Designing a nanobody against a diguanylate cyclase

The target is a diguanylate cyclase from Aquificae, possibly just one domain of it. The site combines a helical face, running from Glu176 to Lys194, with a neighbouring loop, Ser166 to Leu171.

Target sequence: MRENVKITILKNLLEEVTKKYDYFLLQREKLLEETYKLSVTDELTGLYNRYYVLDRLENEIERALREKTSFSVVMLDLDNFKRINDKYGHLKGDEVLKKVADILKKHFRSYDVVARFGGDEFLILILSSESKNRIKKRLMDIRREIEKIFPEENLSVSFGIVTFPSDFKGLKNKDEIVRILISTVDSLMYKDKKKRKGML

Starting nanobody: EVQLVESGGGLVQAGGSLRLSCVASGITIGDSPMAWYRQPPGNERDWVATINVFSVYYADSVKGRFTVSRDNAKNTLYLQMNSLEPEDTATYYCWDLGSKIWGQGTLVTVSS

Predicted complex (target, then binder):
């Protein structure tokens, strides 16, 4: 009888400790998940952030070299976005960025990486075996949709496209490849922006 | 139509210098990402340097010895090669990344 009471008390205590431990594990897992989301996503748009896409790019370069596959990278920059912020305020600019992000997510698959790279810049890793011609056609469709967001202010987008490894043959150091690739796609986007400014 | 024409190659002794030129037509050279590559005899093309609109990058084997520059008025890309070594012997090509057009190449031979 005394032995049965001690066993019952010990069982109840063990159950309480186990419940507390399980609760703390669940809370810790939730906190880790929330911290990870904040570390890899842009809070405004829900897209991946600059740091995640750069890390992913490094990993995809290694994969492409190992598996002898290719992928494409697109840099996009909004045309006339500063004018929208200056004329209508930052809340309107934020609405525009959210609409752009939604358009981009719709045009790319879940295994592609769509990221906000800067204030009005976006970087996309296209991990499918899609041809450059199809990518360019898709980007032209995206441009037309973006132009409908705020046509009064001539909102549009300029872009650059590169393909790894074909555009970067002979480069061996992956950290250097990331730097050169980003600088190159940015330069192609700048060339597109300069050409379009002459037309506008 | 984009055309790239390299020149300035030749025979030079180890420790010497050469300046290669790449004259472009059909593009504005200052707006284009461009590169120098080299192909040693019997080998694959190796990357030498890339010049983007805002930055220049070099292969480790040529850092400190080679310099890339542009002359926008002449629409010409340059490769200044100093402290040349026999291992620098190759046909040198310029390349426009945007159009994916190669030049015809210019041969550099470095004798010991």

All structures and outcomes here are computational predictions, judged at the binding interface rather than measured. Numbering is sequential along each chain, not by an antibody scheme. Residues mentioned with numbers above 130 are the target's, and the rest are the binder's. Each variant is built on and compared with the working design, the best so far.

1. Q: What does Y57F do in CDR2? A: Predicted binding is improved, and this becomes the working design. Phe57 keeps the tyrosine's packing against Arg179, Ile180 and Ser183, while hydrogen bonds to Ser183 from positions 55 and 57 disappear. The ring seems to matter more than its hydroxyl, though the contacts do not explain the gain.

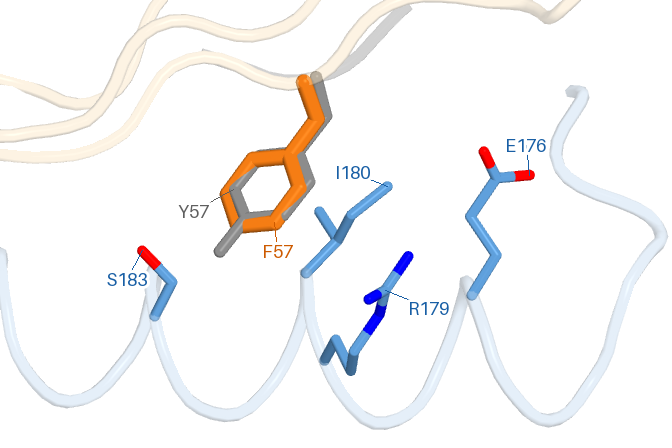
Y57F beside Arg179, Ile180 and Ser183, with the old side chain gray, the new one orange and target residues blue. In every panel, a dashed line is a polar contact in that particular model; only those that persist from model to model count as bonds in the text.

2. Q: What about S32D in CDR1 with V53F in CDR2? A: The pair reduces predicted binding. Asp32 turns a hydrogen bond to Lys191 into a salt bridge, but Phe53 loses valine's packing on Ser187, and Asn52 and Leu97 leave Thr184. Those losses may outweigh the new charge pair.

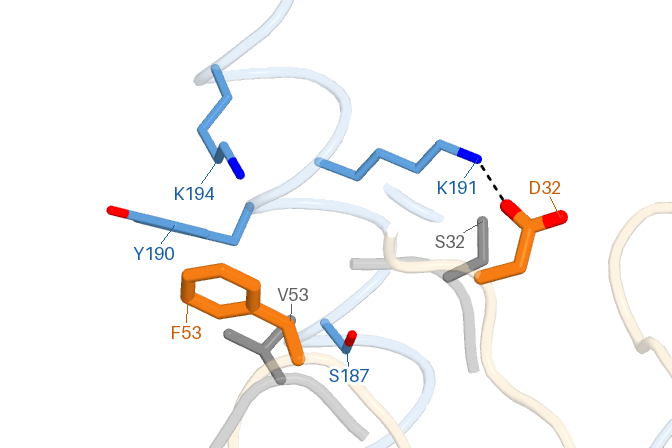
V53F and S32D with Ser187, Tyr190 and Lys191.

3. Q: How does N52T fare alongside L97E in CDR3? A: Predicted binding is unchanged, so the working design stays. Thr52 holds Ser183 but gives up Thr184 and Ser187. Glu97 adds Leu188 to its packing while placing a negative charge near Asp167. New packing by Thr50 and Phe54 may compensate.

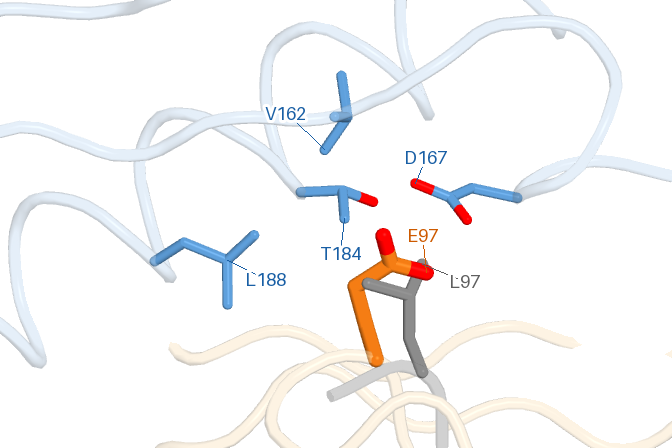
L97E among Asp167, Thr184 and Leu188.

4. Q: What follows from P33Y in CDR1 with N52D? A: Predicted binding is greatly reduced, and the nanobody cannot be placed reliably. Pro33 previously rested on Thr184 and Leu188, and Asn52 hydrogen-bonded to Ser183 and Thr184. Either tyrosine's bulk or aspartate's charge could disrupt this close fit.

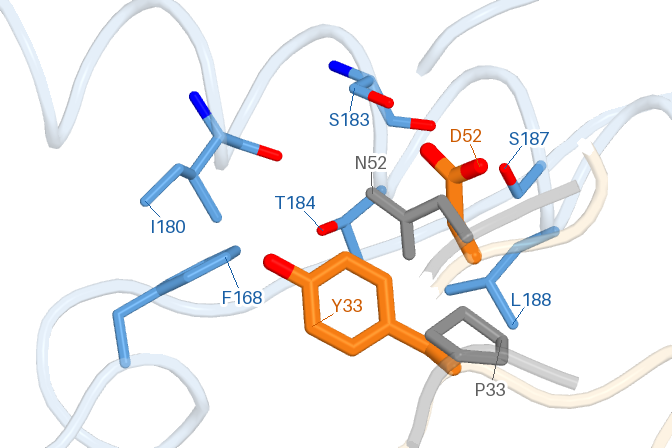
P33Y and N52D laid onto the earlier design's pose, near Ser183, Thr184 and Leu188.

5. Q: What happens with D31N, P33M and L97I? A: This variant shows a large reduction in predicted binding, with no dependable pose. Neutral Asn31 cannot keep the salt bridge to Lys194, and the other replacements reshape two side chains that met Thr184. Their separate effects are unknown.

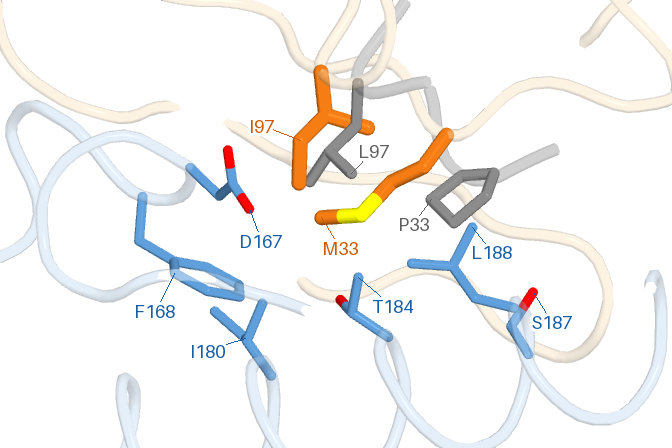
P33M and L97I with Asp167, Thr184 and Leu188.

6. Q: What does N52Y do alone? A: Predicted binding is sharply reduced. The pose shifts, and position 52 abandons its hydrogen bonds to Ser183 and Thr184 for Phe168, Leu171, Ile180 and the Lys169 backbone. Framework Tyr37 loses its own bond to that backbone. The ring is probably too large for asparagine's place against the helix.

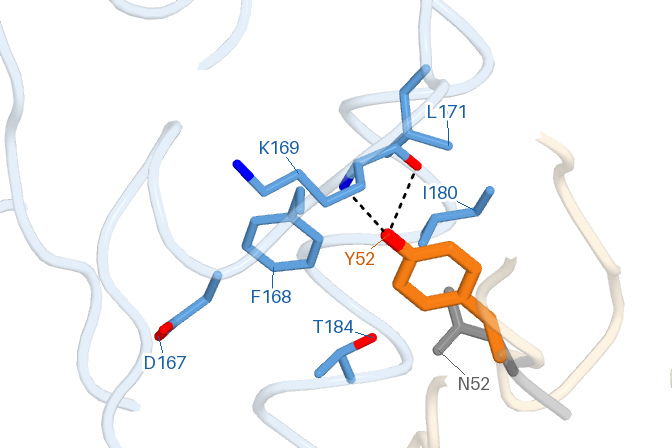
N52Y near Phe168, Lys169, Leu171 and Ile180, with the old binder laid onto the new pose.

7. Q: How do T50I in CDR2 and S99N in CDR3 fare? A: Together they improve predicted binding, and both join the working design. Ile50 packs against Ile180, which threonine only grazed, while Asn99 comes just within reach of Lys191. Better hydrophobic contact is a plausible cause, although neither replacement is tested alone.

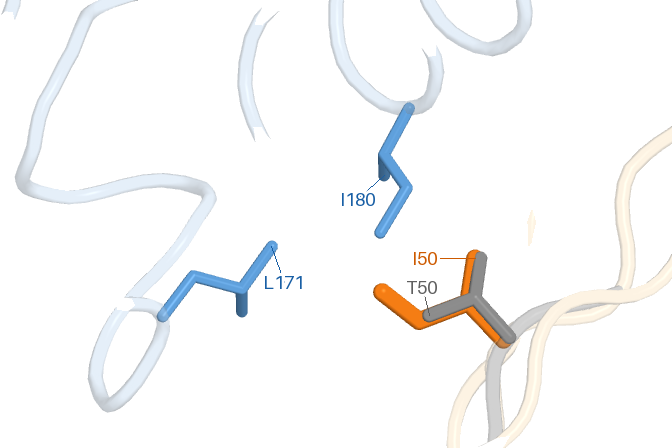
T50I beside Leu171 and Ile180.

8. Q: What comes of V56K, L97M and G98E? A: Predicted binding is unchanged, and none is kept. Glu98 packs on Leu188 and forms a salt bridge with Lys191, where glycine offered little. Met97 keeps Phe168 but loses Asp167 and Thr184, perhaps cancelling that gain. Position 56 has no lasting contact either way.

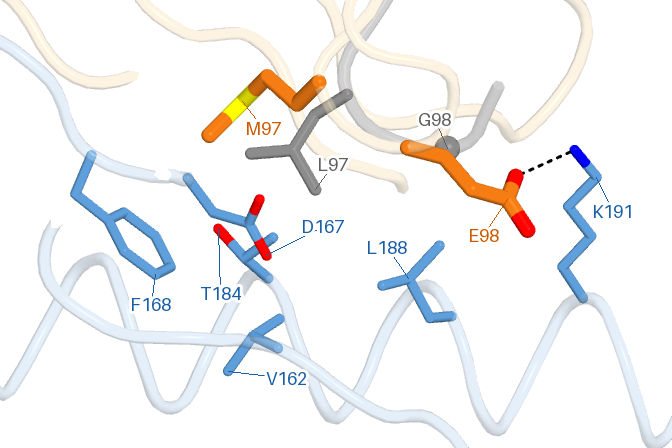
L97M and G98E with Asp167, Phe168, Leu188 and Lys191.

9. Q: What if V53I accompanies L97M and G98E? A: There is again no clear change in predicted binding, and the working design stays. Ile53 reproduces valine's contacts with Ser187 and Tyr190, so this similarly branched side chain seems tolerated. CDR3 makes the same trade as before.

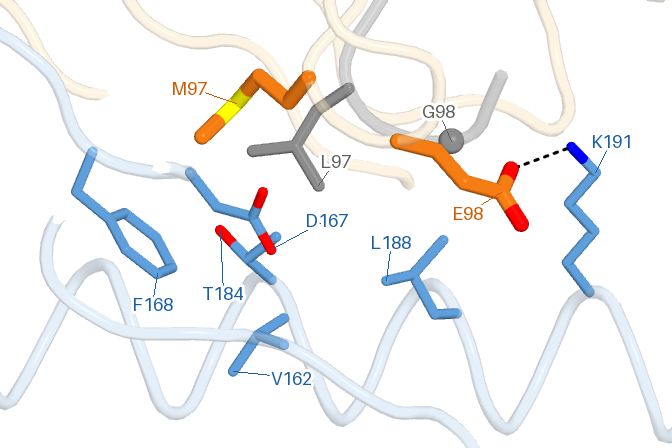
L97M and G98E with Phe168, Thr184, Leu188 and Lys191.

10. Q: What is the effect of F57L? A: Predicted binding is greatly reduced. Leu57 still touches Ile180 but no longer covers Arg179 or Ser183, and a regained hydrogen bond from Ser55 to Ser183 does not make up for it. A broad, flat ring apparently suits this stretch of helix better.

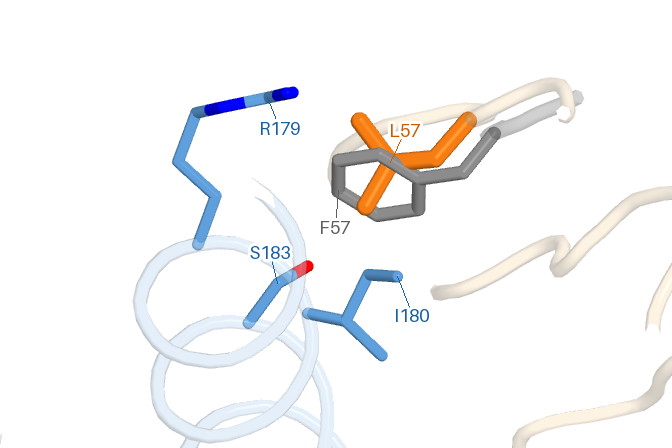
F57L beside Arg179, Ile180 and Ser183.

11. Q: What about V53L, F57L and L97I together? A: They reduce predicted binding. Leu53 loses packing on Ser187, Leu57 trades Arg179 and Ser183 for Glu176, and Ile97 loses Phe168. Framework Trp47 also leaves Glu176 and Ile180. The contacts do not show why the drop is smaller than with F57L alone.

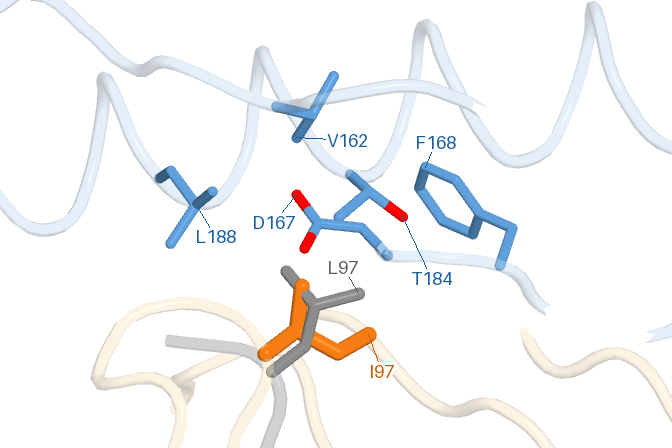
L97I with Asp167, Phe168 and Thr184.

12. Q: What does S32L do? A: Predicted binding is reduced, even though Leu32 packs against Lys191, which serine only brushes in the working design. The contacts leave this unexplained, although leucine cannot hydrogen-bond through its side chain as serine does in several variants.

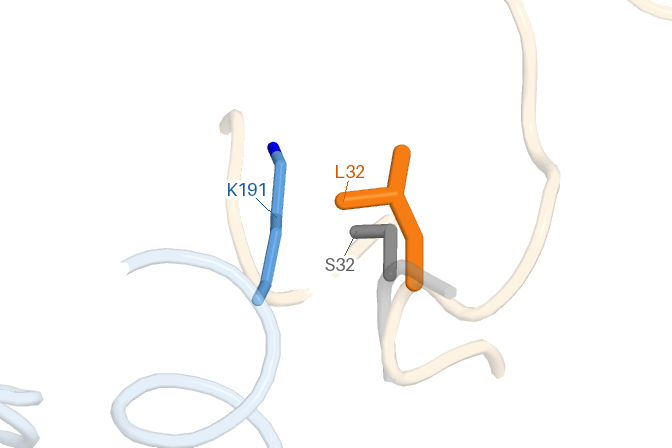
S32L beside Lys191.

13. Q: How do I29V in CDR1 and G98E and K100N in CDR3 fare? A: Predicted binding is improved, and all three enter the working design. Glu98 again engages Leu188 and Lys191, now with Leu97 retained. Asn100 gives up lysine's salt bridge to Asp167 but also removes a positive charge near Lys132. Position 29 stays off the target. Better charge matching may explain the gain, but no single replacement can claim it.

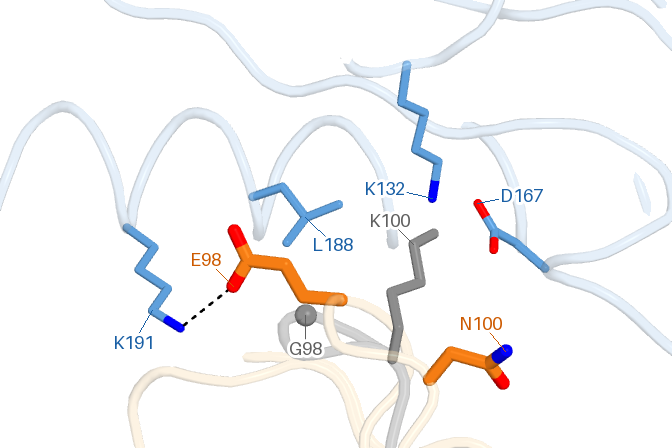
G98E and K100N with Lys132, Asp167, Leu188 and Lys191.

14. Q: What follows from P33V with I50V? A: Predicted binding is essentially unchanged, so neither is kept. Val33 preserves proline's packing on Thr184 and Leu188, while Val50 holds Ile180 but loses Leu171. Asp31 switches its salt bridge from Lys194 to Lys191. Compact hydrophobic side chains seem acceptable at both positions.

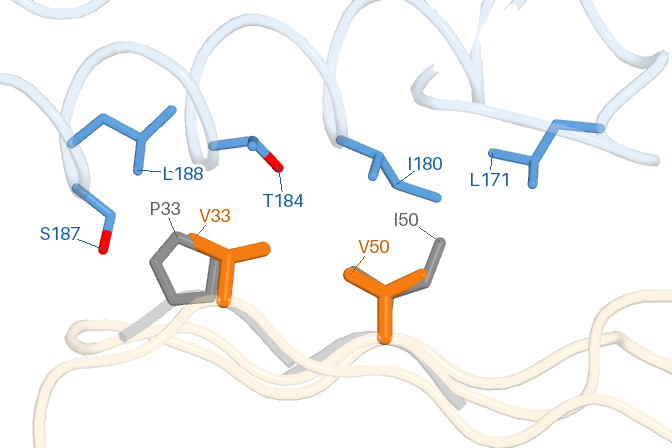
P33V and I50V with Leu171, Ile180, Thr184 and Leu188.

15. Q: What happens with S32K and L97Y? A: The reduction in predicted binding is large. Lys32 replaces a hydrogen bond to Lys191 with a close approach of like charges. Tyr97 keeps leucine's partners, Asp167 and Thr184, but Glu98 loses Leu188 and Ile50 loses Leu171. Repulsion and crowding could both contribute.

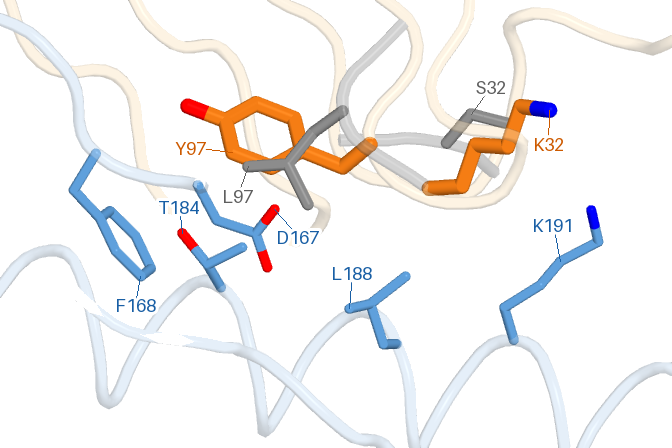
L97Y and S32K with Asp167, Thr184 and Lys191.

16. Q: What do S55V and Y58F do in CDR2? A: They leave predicted binding unchanged and are not carried forward. Before and after, position 55 only skims Ser183 and position 58 only skims Glu176, so their hydroxyls probably contribute little.

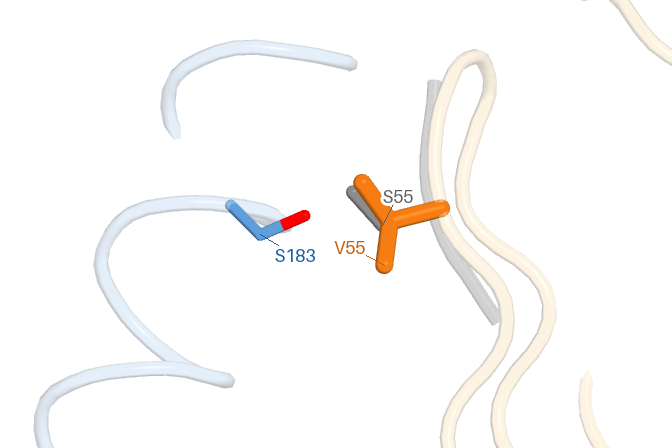
S55V beside Ser183.

17. Q: How does L97Y fare with E98F? A: Predicted binding is strongly reduced. Tyr97 loses Asp167, and Pro33 leaves Thr184. Phe98 packs on Leu188, Lys191 and Lys195 but cannot form glutamate's salt bridge. Extra aromatic surface seems a poor exchange for the previous fit and charge pairing.

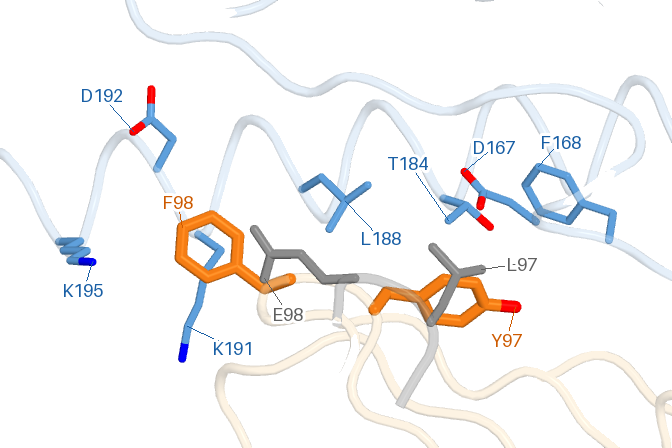
L97Y and E98F with Thr184, Leu188, Lys191 and Lys195.

18. Q: What does L97E do alone? A: It greatly reduces predicted binding. Leucine's packing on Asp167 and Thr184 gives way to glancing contacts with Lys132, Val162, Thr184 and Leu188. The same replacement was tolerated alongside N52T in variant 3, so context matters. With Lys100 gone and Glu98 next door, another negative charge may be harder to accommodate.

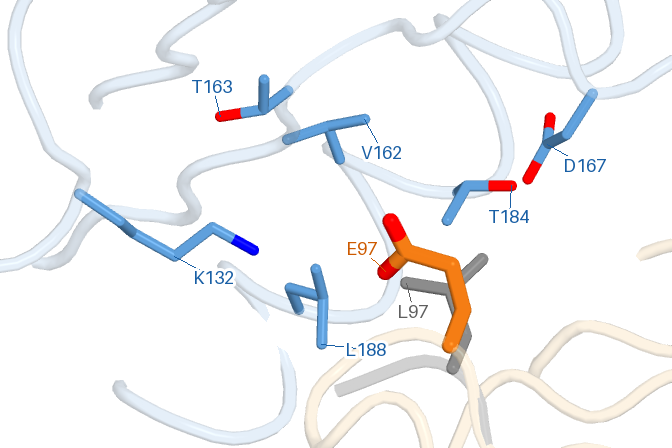
L97E among Lys132, Val162, Asp167, Thr184 and Leu188.

The best design overall is variant 13, carrying I29V, T50I, Y57F, G98E, S99N and K100N. Its predicted binding is greatly improved over the start, and its interface is modelled with confidence.

Final nanobody: EVQLVESGGGLVQAGGSLRLSCVASGITVGDSPMAWYRQPPGNERDWVAIINVFSVFYADSVKGRFTVSRDNAKNTLYLQMNSLEPEDTATYYCWDLENNIWGQGTLVTVSS

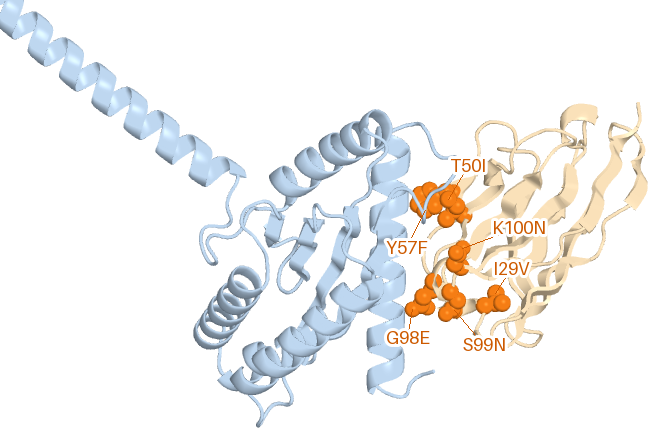
The whole final complex, with the target pale blue, the binder pale orange and side chains that differ from the start as orange spheres.

What does this target want from a binder? Around Ile180 and Leu171, the predictions favor hydrophobic cover: Trp47, isoleucine or valine at 50, and an aromatic ring at 57, preferably phenylalanine. Along the middle of the helix they favor compact side chains, with proline or valine at 33 against Thr184 and Leu188, Asn52 bonding to Ser183 and Thr184, and valine or isoleucine at 53 against Ser187 and Tyr190. Leu97 fits between Asp167 and Thr184, while Tyr37 and Trp95, never varied, contact the loop.

Near Lys191 and Lys194, the favored designs offer acidic Asp31 and Glu98 and a small, polar Ser32. The predictions argue against tyrosine at 52, leucine at 57 or 32, and glutamate at 97 in the final setting. Variants with large side chains at 33, aromatic rings at 53, 97 or 98, or either charge at 32 also fare worse, though those replacements are only tested in combination.